A binder for this site on a NUDIX hydrolase from Bacillota had to cover a surface crowded with lysines, glutamates and aspartates, interspersed with methionines and aromatic rings. Charged groups are well solvated, so burying them is costly unless the binder replaces the water they lose. All structures and binding effects described here were predicted by computation, and none was measured.

Target sequence: MIQHNHSLIIIKNSAPGIKTKYLTYYDERWDCKLFPNLKTADKDNEAFIISNLSNDLGIPKKEIKCKYISSRVQEKYSVSHNENRVYNHRLYEVEFINIPKIMNENDFSIKSRHYYWMTISEMEKDDNIMKKNMEVVDFVKECEK

Starting design, a 66-residue helical minibinder: NPDDPADVERELRKMEEIARNNPSLQRRLADLRAEGASLAELRRSREIFTEYAAQGEGSLARLAEQ

A model of the two together, with the target as the first chain:
């Protein structure tokens, strides 16, 4: 049985009277806005996440905090391979000590990647996100209860 | 114009059928029931369930390949 280990990253932006927004990015391969994600590292995954985000967003590593939140294991039948496959998603929350000014915009580009601040409600109303990535949206929503 | 309970139940039964072998869809359906989702929301959700199920493992497999 093949096990696929992926880390999902939530980065929150909150203000008084405004619903919490989560950082997403447009992924060209998926043609969809996704939470930041990467393959789970065998060792020191939090440091790996911090390093990856530091490189992607241009934020110094010391300004990035990462903590594990939860995991979900899902088995799904693969029609193309006639077998069940196991997916292990780990959810991490990341916080920045100092948020770069560009990230105060509702959407922005850094290093050729475009990012969007989205509420869970906005994600649920996006048919493309829900058709392609419903289980991740629901996982985050459940963890944030 | 309040939602006809018979129409609501019919949509829920259709979504149960689509979700039969999909734990993610089963969880979402339970939430829709608990929230008392409107008929319009259920009809939209059924279309999304259909598309999601047609993709099967595709979304998870694409994520895993990154």
């Amino acid at each position: 049985m093949i096990q696929h280990n992926h880390s999902l990253i939530i980065i929150k932006n909150s203000a008084p009277g405004i619903k919490t927004k989560y950082l997403t990015y447009y992924d060209e391969r998926w043609d969809c806005k996704l939470f930041p994600n990467l393959k789970t590292a065998d060792k020191d995954n939090e440091a790996f996440i911090i390093s990856n985000l530091s490189n992607d967003l241009g934020i110094p590593k010391k300004e990035i905090k990462c903590k594990y939140i939860s995991s979900r294991v899902q088995e799904k039948y693969s029609v193309s391979h006639n077998e069940n496959r196991v997916y292990n998603h780990r959810l991490y929350e990341v916080e920045f000590i100092n948020i770069p000014k560009i990230m105060n915009e509702n959407d922005f580009s850094i290093k050729s990647r475009h990012y969007y601040w989205m509420t869970i409600s906005e994600m649920e109303k996006d048919d493309n996100i829900m058709k392609k990535n419903m289980e991740v949206v629901d996982f985050v929503k459940e963890c944030e209860k | 114009n309040p939602d006809d309970p018979a129409d609501v139940e019919r949509e829920l039964r259709k979504m149960e059928e689509i979700a039969r072998n999909n734990p993610s869809l089963q969880r979402r359906l339970a939430d829709l029931r608990a929230e008392g989702a409107s008929l319009a929301e259920l009809r939209r959700s059924r279309e999304i369930f259909t598309e999601y199920a047609a993709q099967g493992e595709g979304s998870l497999a694409r994520l895993a390949e990154q």

The binder's second and third helices lay against the target's helical stretch from Glu124 to Lys141, while its fourth helix reached the target's strands and the loop bearing Trp30. Each candidate was made from, and compared with, the current lead, initially the starting design. All substitutions were in the binder.

The first candidate combined Ser59Val, in the fourth helix, with Gln66Leu at the C terminus. The serine had hydrogen-bonded to the backbone of target Lys132, while the glutamine only grazed the surface. Predicted binding was stronger, and both substitutions were carried forward. Val59 nestled against the target's Trp30, Leu34 and Lys132, bonding to the last through its main chain. Since Leu66 made little contact, the valine's nonpolar packing was the likelier cause.

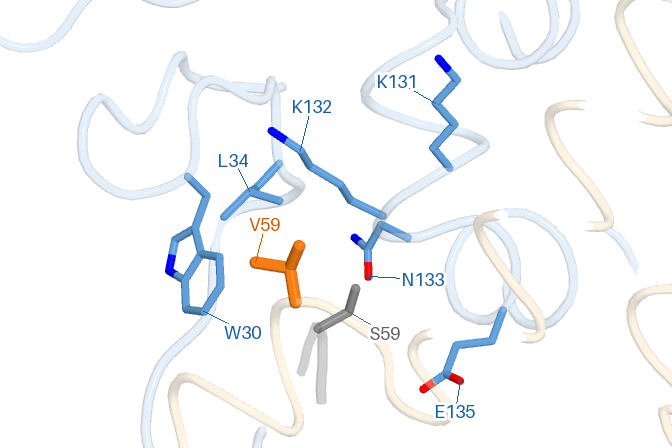
Ser59Val beside target Trp30, Leu34 and Lys132, with the old side chain gray, the new one orange and target residues blue. Dashes in these pictures mark polar contacts in a single prediction; the discussion ignores those that don't recur across predictions.

Glu57Tyr, Leu63Met and Glu65Ala came next. Both glutamates had hydrogen-bonded to target Tyr87, and the leucine had rested on target Trp30. The set was predicted to be tolerated, without gain, and was not kept. Tyr57 lay along the target's Lys76 to Ser78, Met63 met target Asn37, and Ala65 had no steady partner. New packing may have offset the lost hydrogen bonds.

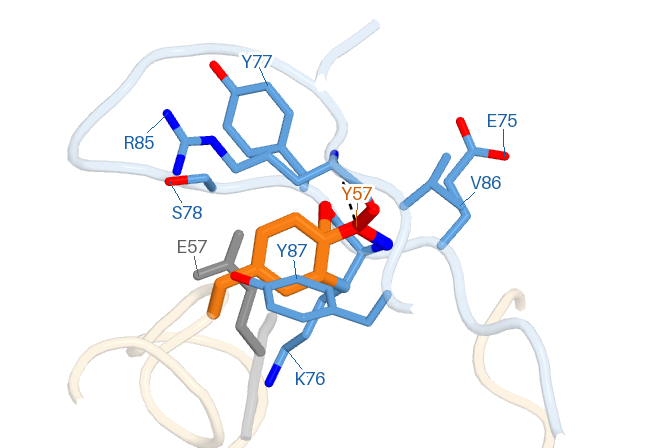
Glu57Tyr near target Lys76, Tyr77, Ser78 and Tyr87.

Arg27Lys, Ile48Val and Ala61Tyr altered three helices. The arginine had paired with target Asp138 and Glu142, the isoleucine had touched target Met130 and Lys131, and the alanine had met target Tyr87. This candidate ranked far worse. It had no reliable modelled pose, so crowding by the tyrosine and poorer pairing by the lysine remained conjectures.

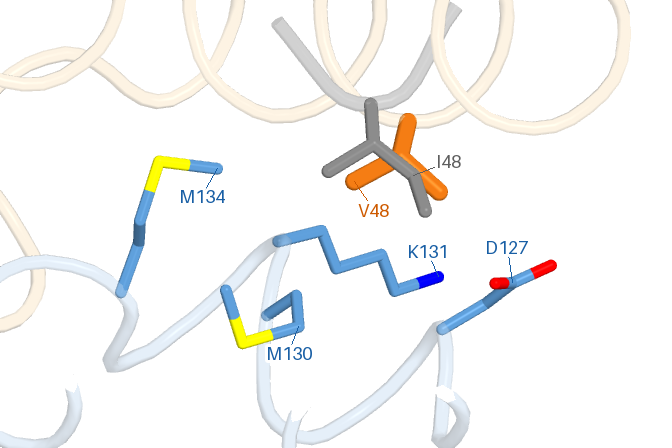
Ile48Val among target Asp127, Met130, Lys131 and Met134.

Glu51Leu removed a salt bridge to target Lys131, and the accompanying Leu60Val shortened a side chain lodged against target Leu8, Asn37 and Val136. Predicted binding was much weaker, and the binder could not be placed with confidence. Depriving the lysine of its counter-charge may have contributed, as may valine's poor helix propensity.

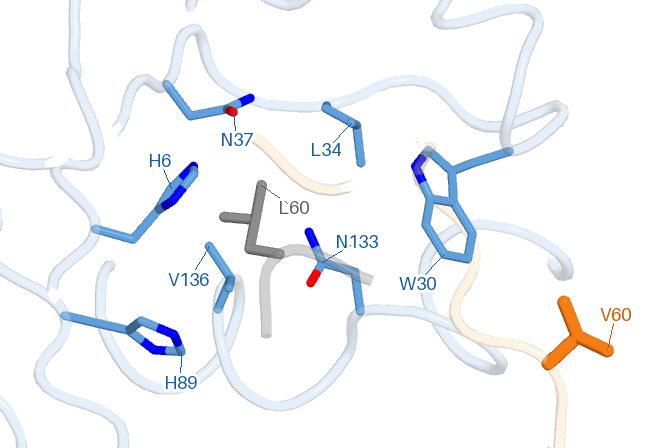
Leu60Val, laid onto the earlier pose, near target His6, Asn37 and Val136.

Leu25Arg and Ile48Ala replaced nonpolar residues that had covered the target's Met134 and its Met130 and Lys131, respectively. The pair was expected to hurt badly. No dependable pose emerged, but putting a charge beside one methionine while withdrawing carbon from the other would plausibly spoil hydrophobic packing.

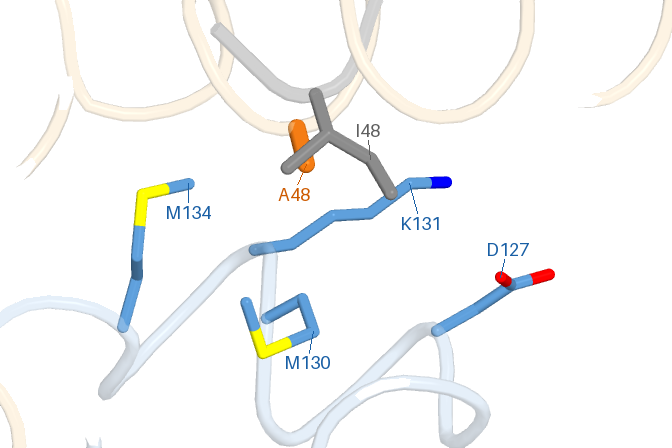
Ile48Ala facing target Met130, Lys131 and Met134.

Another candidate joined Asn22Tyr, at a loop position without steady target contact, to Glu65Lys, where the glutamate had touched target His81 and hydrogen-bonded to target Tyr87. It ranked much worse, with no trustworthy pose. Alanine had been tolerated at binder position 65, so the added positive charge or the new ring seemed a likelier cause than loss of the glutamate.

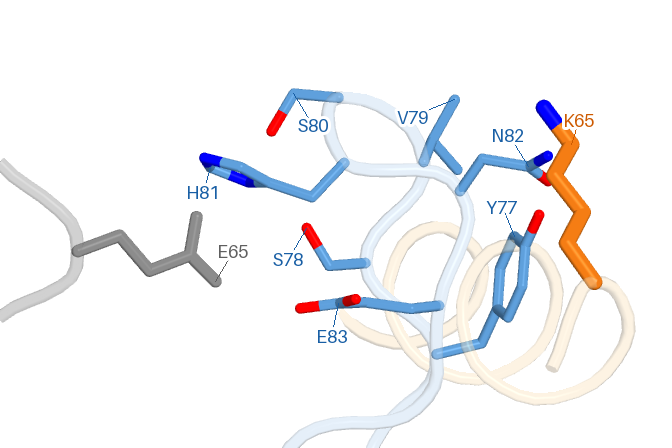
Glu65Lys, laid onto the earlier pose, beside target Ser78, Ser80 and His81.

Gly58Phe and Val59Ala changed the entrance to the fourth helix. The glycine had skimmed target Lys132 and Glu135, and the valine had sat against target Trp30, Leu34 and Lys132. The modelled interaction became far weaker and its geometry uncertain. Alanine presumably gave up the valine's packing, while phenylalanine may have strained the loop.

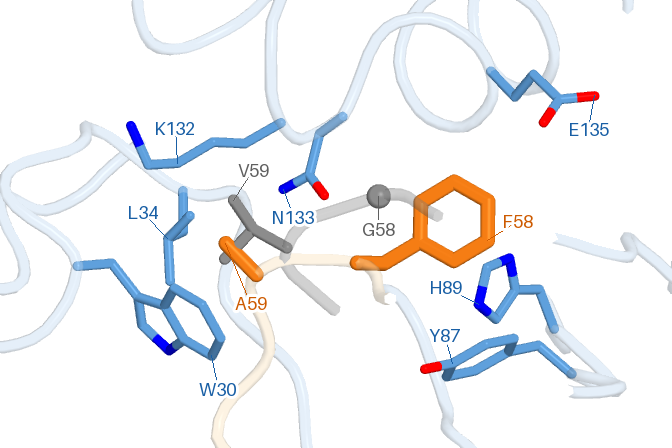
Gly58Phe and Val59Ala near target Trp30, Leu34, Lys132 and Glu135.

Arg28Tyr was tried with Ala64Gln. The arginine, on the second helix, had formed a salt bridge with target Glu124 and leaned on target Met134; the alanine had touched target His4. Together they were predicted to be severely damaging, leaving no credible pose. Tyrosine could not supply the ion pair, and glutamine may have needed more room than was available.

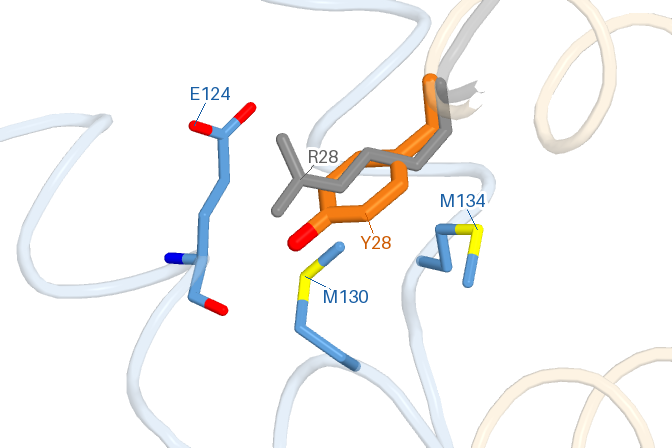
Arg28Tyr, laid onto the earlier pose, near target Glu124, Met130 and Met134.

Leu25Met and Ile48Val revisited the leucine on target Met134 and the isoleucine on target Met130 and Lys131. This candidate ranked better and became the current lead. Met25 kept the leucine's partner, and Val48 added target Asp127 to the isoleucine's. Elsewhere, binder Arg28 shifted from target Met134 to Met130, binder Leu66 reached target Arg29, and binder Arg44 lost its hydrogen bonds to the target backbone. A flexible methionine and a smaller branched residue may have let the helices settle more comfortably. Valine's presence here also suggested that its earlier companions, Arg27Lys and Ala61Tyr, bore the blame for that setback.

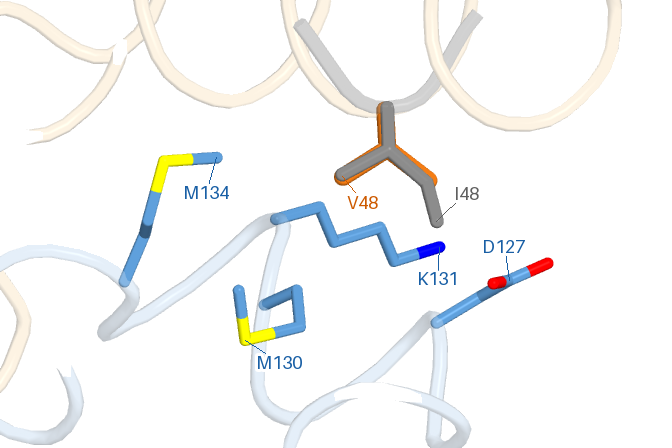
Ile48Val beside target Asp127, Met130, Lys131 and Met134.

Arg28Ala, Asp31Glu and Gly56Asp followed. The arginine had paired with target Glu124; the aspartate lay near that same acid while pairing with target Lys141; the glycine brushed target Lys76 and Tyr77. Predicted binding fell sharply, and no pose was convincing. Removing the arginine could have left the acids of binder and target facing each other uncompensated.

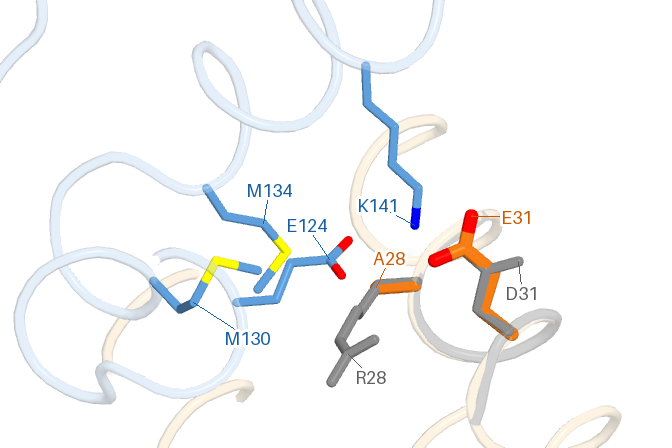
Arg28Ala and Asp31Glu, laid onto the earlier pose, near target Glu124 and Lys141.

Tyr52Asp and Val59Glu introduced two carboxylates. The tyrosine had stretched over target Lys131, Met134 and Glu135, hydrogen-bonding to the last, and the valine had occupied the patch around target Trp30 and Leu34. The candidate ranked far below the current lead and lacked a reliable pose. Both acids probably faced costly desolvation, and Asp52 may also have been repelled by target Glu135.

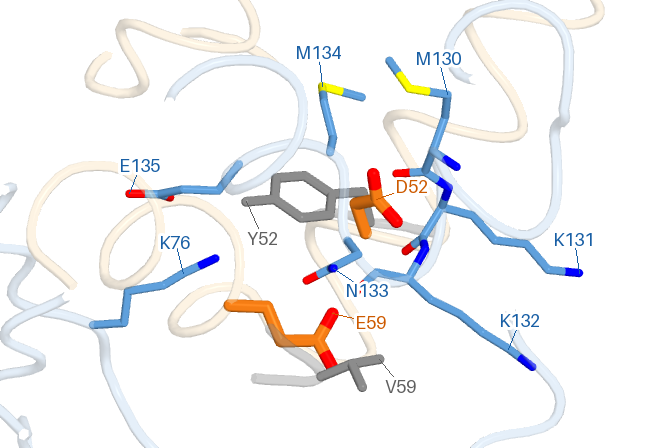
Tyr52Asp and Val59Glu, laid onto the earlier pose, near target Lys131, Lys132, Met134 and Glu135.

Ser24His, Val48Met and Gln55Lys each brought a longer side chain. The serine had hydrogen-bonded to target Asp138 and the glutamine to the backbone of target Lys132, while the valine had met target Asp127, Met130 and Lys131. The modelled interaction got much weaker. Yet His24 bonded to target Arg72 and Asp138, and Met48 retained the valine's partners; only Lys55 was left with marginal contact. Repulsion from target Lys131 and Lys132, or an awkward fit for the methionine, could explain the decline.

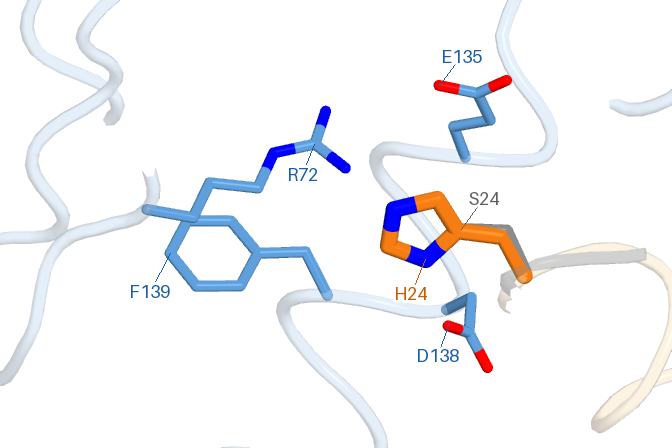
Ser24His among target Arg72, Glu135 and Asp138.

Phe49Tyr added a hydroxyl to a ring resting on target Met134, and Gln55Arg replaced the glutamine bonded to the backbone of target Lys132. The combination was predicted to be highly damaging. Tyr49 still touched the methionine and Arg55 bonded to the backbone of target Lys131, though binder Glu57 and Leu60 lost interactions with target Tyr87 and Asn37, respectively. These changes hardly explained so large a drop; a cation beside the lysines or a partly buried hydroxyl might.

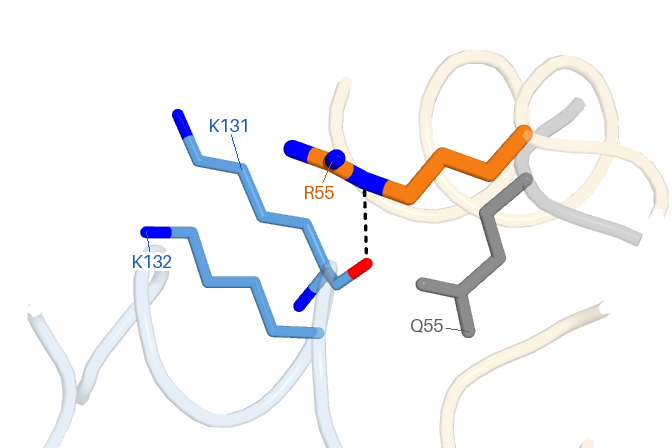
Gln55Arg next to target Lys131 and Lys132.

Ser24Tyr and Gln55Tyr put rings in place of the hydrogen-bonding partners of target Asp138 and Lys132. Predicted binding was essentially unchanged, and the current lead stood. Tyr24 bonded to target Gln74 and covered target Met134, Glu135 and Asp138, while Tyr55 lay against target Lys132. Binder Glu57 again lost its bond to target Tyr87, so that loss alone seemed harmless. Tolerance of a large neutral residue at binder position 55 pointed to charge, more than size, as a liability there.

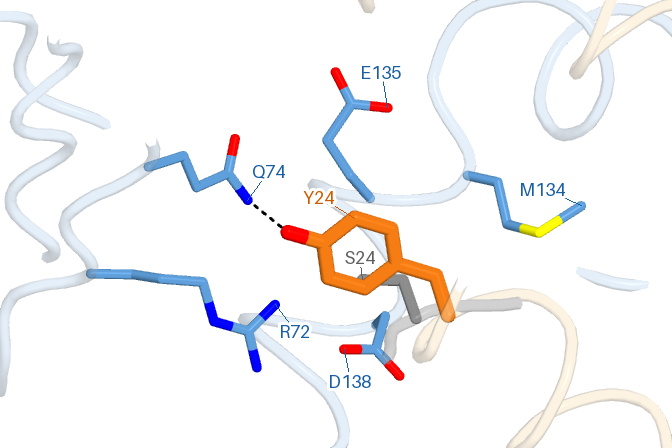
Ser24Tyr near target Gln74, Met134, Glu135 and Asp138.

Glu11Leu, at a first-helix position with no steady target contact, accompanied Val48Arg, where the valine had packed against target Asp127, Met130 and Lys131. The result ranked far worse. Leu11 stayed uninvolved, while Arg48 gained a salt bridge to target Asp127 and bonds to the backbone of target Glu124 and Lys125. Those attractive contacts did not explain the outcome, although burying a long, charged side chain may have cost more than they repaid.

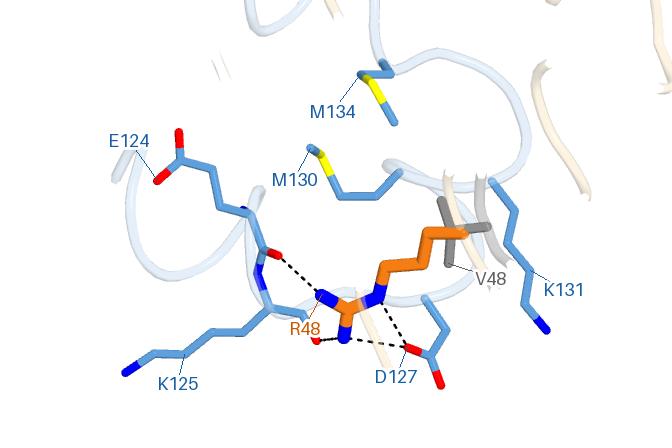
Val48Arg near target Glu124, Lys125, Asp127 and Met130.

Gly56Glu, Glu57Gly and Leu60Ala moved the loop's acid back one place and trimmed the fourth helix. The glycine had scarcely met the target, the glutamate had bonded to target Ser78 and Tyr87, and the leucine had contacted target His6, Leu8, Asn37 and Val136. The candidate ranked about level and was not adopted. Glu56 bonded to target Val79 and Ser80, Gly57 made little contact, and Ala60 touched target His89. Either the new bonds compensated, or the leucine mattered less than its contacts implied.

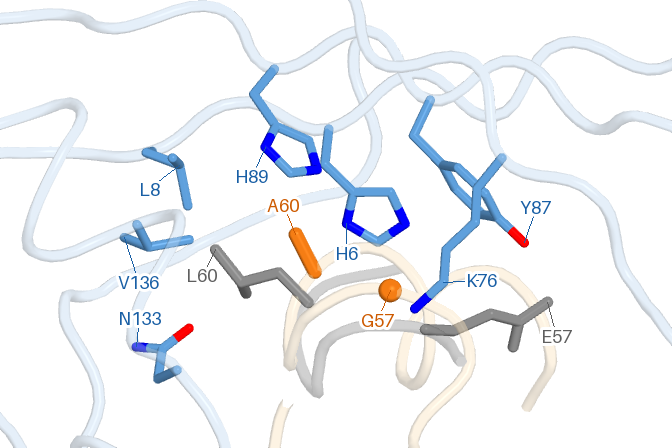
Leu60Ala and Glu57Gly near target His6, Leu8, Lys76, Tyr87 and His89.

Arg28Glu reversed the charge paired with target Glu124, while Leu60Phe enlarged the residue lying against target His6, Leu8, Asn37 and Val136. These substitutions were expected to hurt greatly, and the binder's placement became uncertain. Repulsion between the glutamates was a plausible cause, though the ring may also have been too bulky.

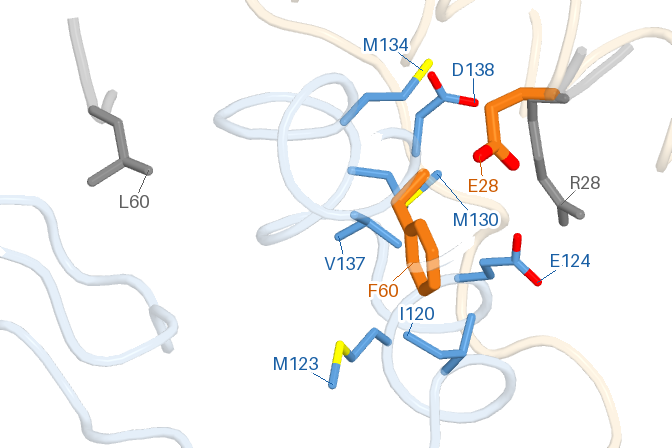
Leu60Phe and Arg28Glu, laid onto the earlier pose, with target Glu124, Met130 and Met134.

Ser24Thr, Leu60Gln and Ala64Gly changed the serine bonded to target Asp138, the leucine against target His6, Leu8, Asn37 and Val136, and an alanine also touching target His6. The modelled interaction got stronger, and all three were kept. Thr24 packed against target Met134, Glu135 and Asp138 without the serine's hydrogen bond. Gln60 and Gly64 made only glancing contact, and binder Gln55 lost its bond to target Lys132. Threonine's extra methyl group may have helped, as may a looser fit along the fourth helix, but neither effect was isolated.

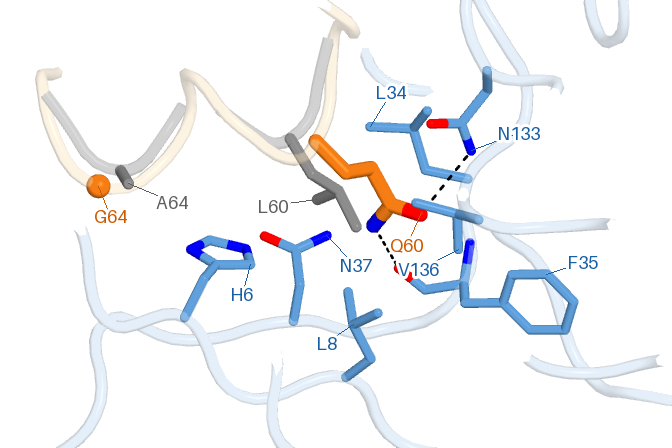
Leu60Gln and Ala64Gly near target His6, Leu8, Asn37 and Val136.

That candidate was the best overall. Carrying Ser24Thr, Leu25Met, Ile48Val, Ser59Val, Leu60Gln, Ala64Gly and Gln66Leu, it ranked far better than the starting design and had a confidently predicted interface.

Final sequence: NPDDPADVERELRKMEEIARNNPTMQRRLADLRAEGASLAELRRSREVFTEYAAQGEGVQARLGEL

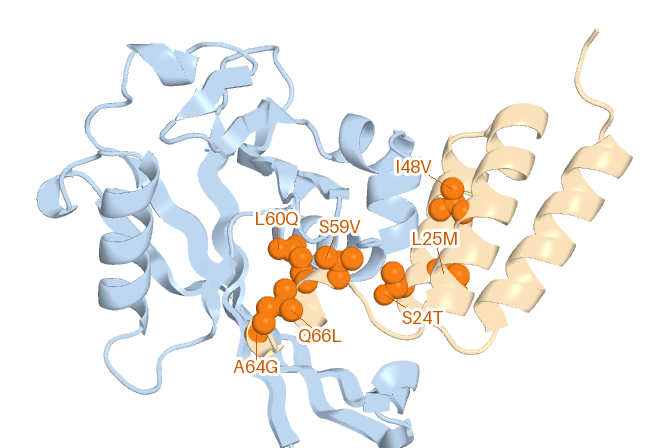
The final complex, with the target pale blue, the binder pale orange and side chains that differ from the start as orange spheres.

The predictions favored uncharged cover for the target's Met130 and Met134, supplied by binder Thr24, Met25, Val48, Phe49 and Tyr52, with a compact, branched side chain at position 48. They also favored a small hydrophobe, binder Val59, against target Trp30 and Leu34. Complementary charges ringed these patches: binder Arg27, Arg28, Asp31, Arg44, Glu51 and Glu65 paired with target Asp138, Glu124, Lys141, Asp127, Lys131 and Arg85, respectively. Binder positions 24 and 57 accepted varied side chains, and position 60 did not require a large hydrophobe.

Because substitutions always came in groups, the warnings remained inferences. The predictions disfavored binders that lost Arg28, placed a cation at position 55 beside the target's lysines, shrank position 48 or 59 to alanine, or lengthened position 48. Every candidate that put a charge at packing position 25, 48, 52 or 59 ranked far worse, even when the model gave that charge a salt bridge.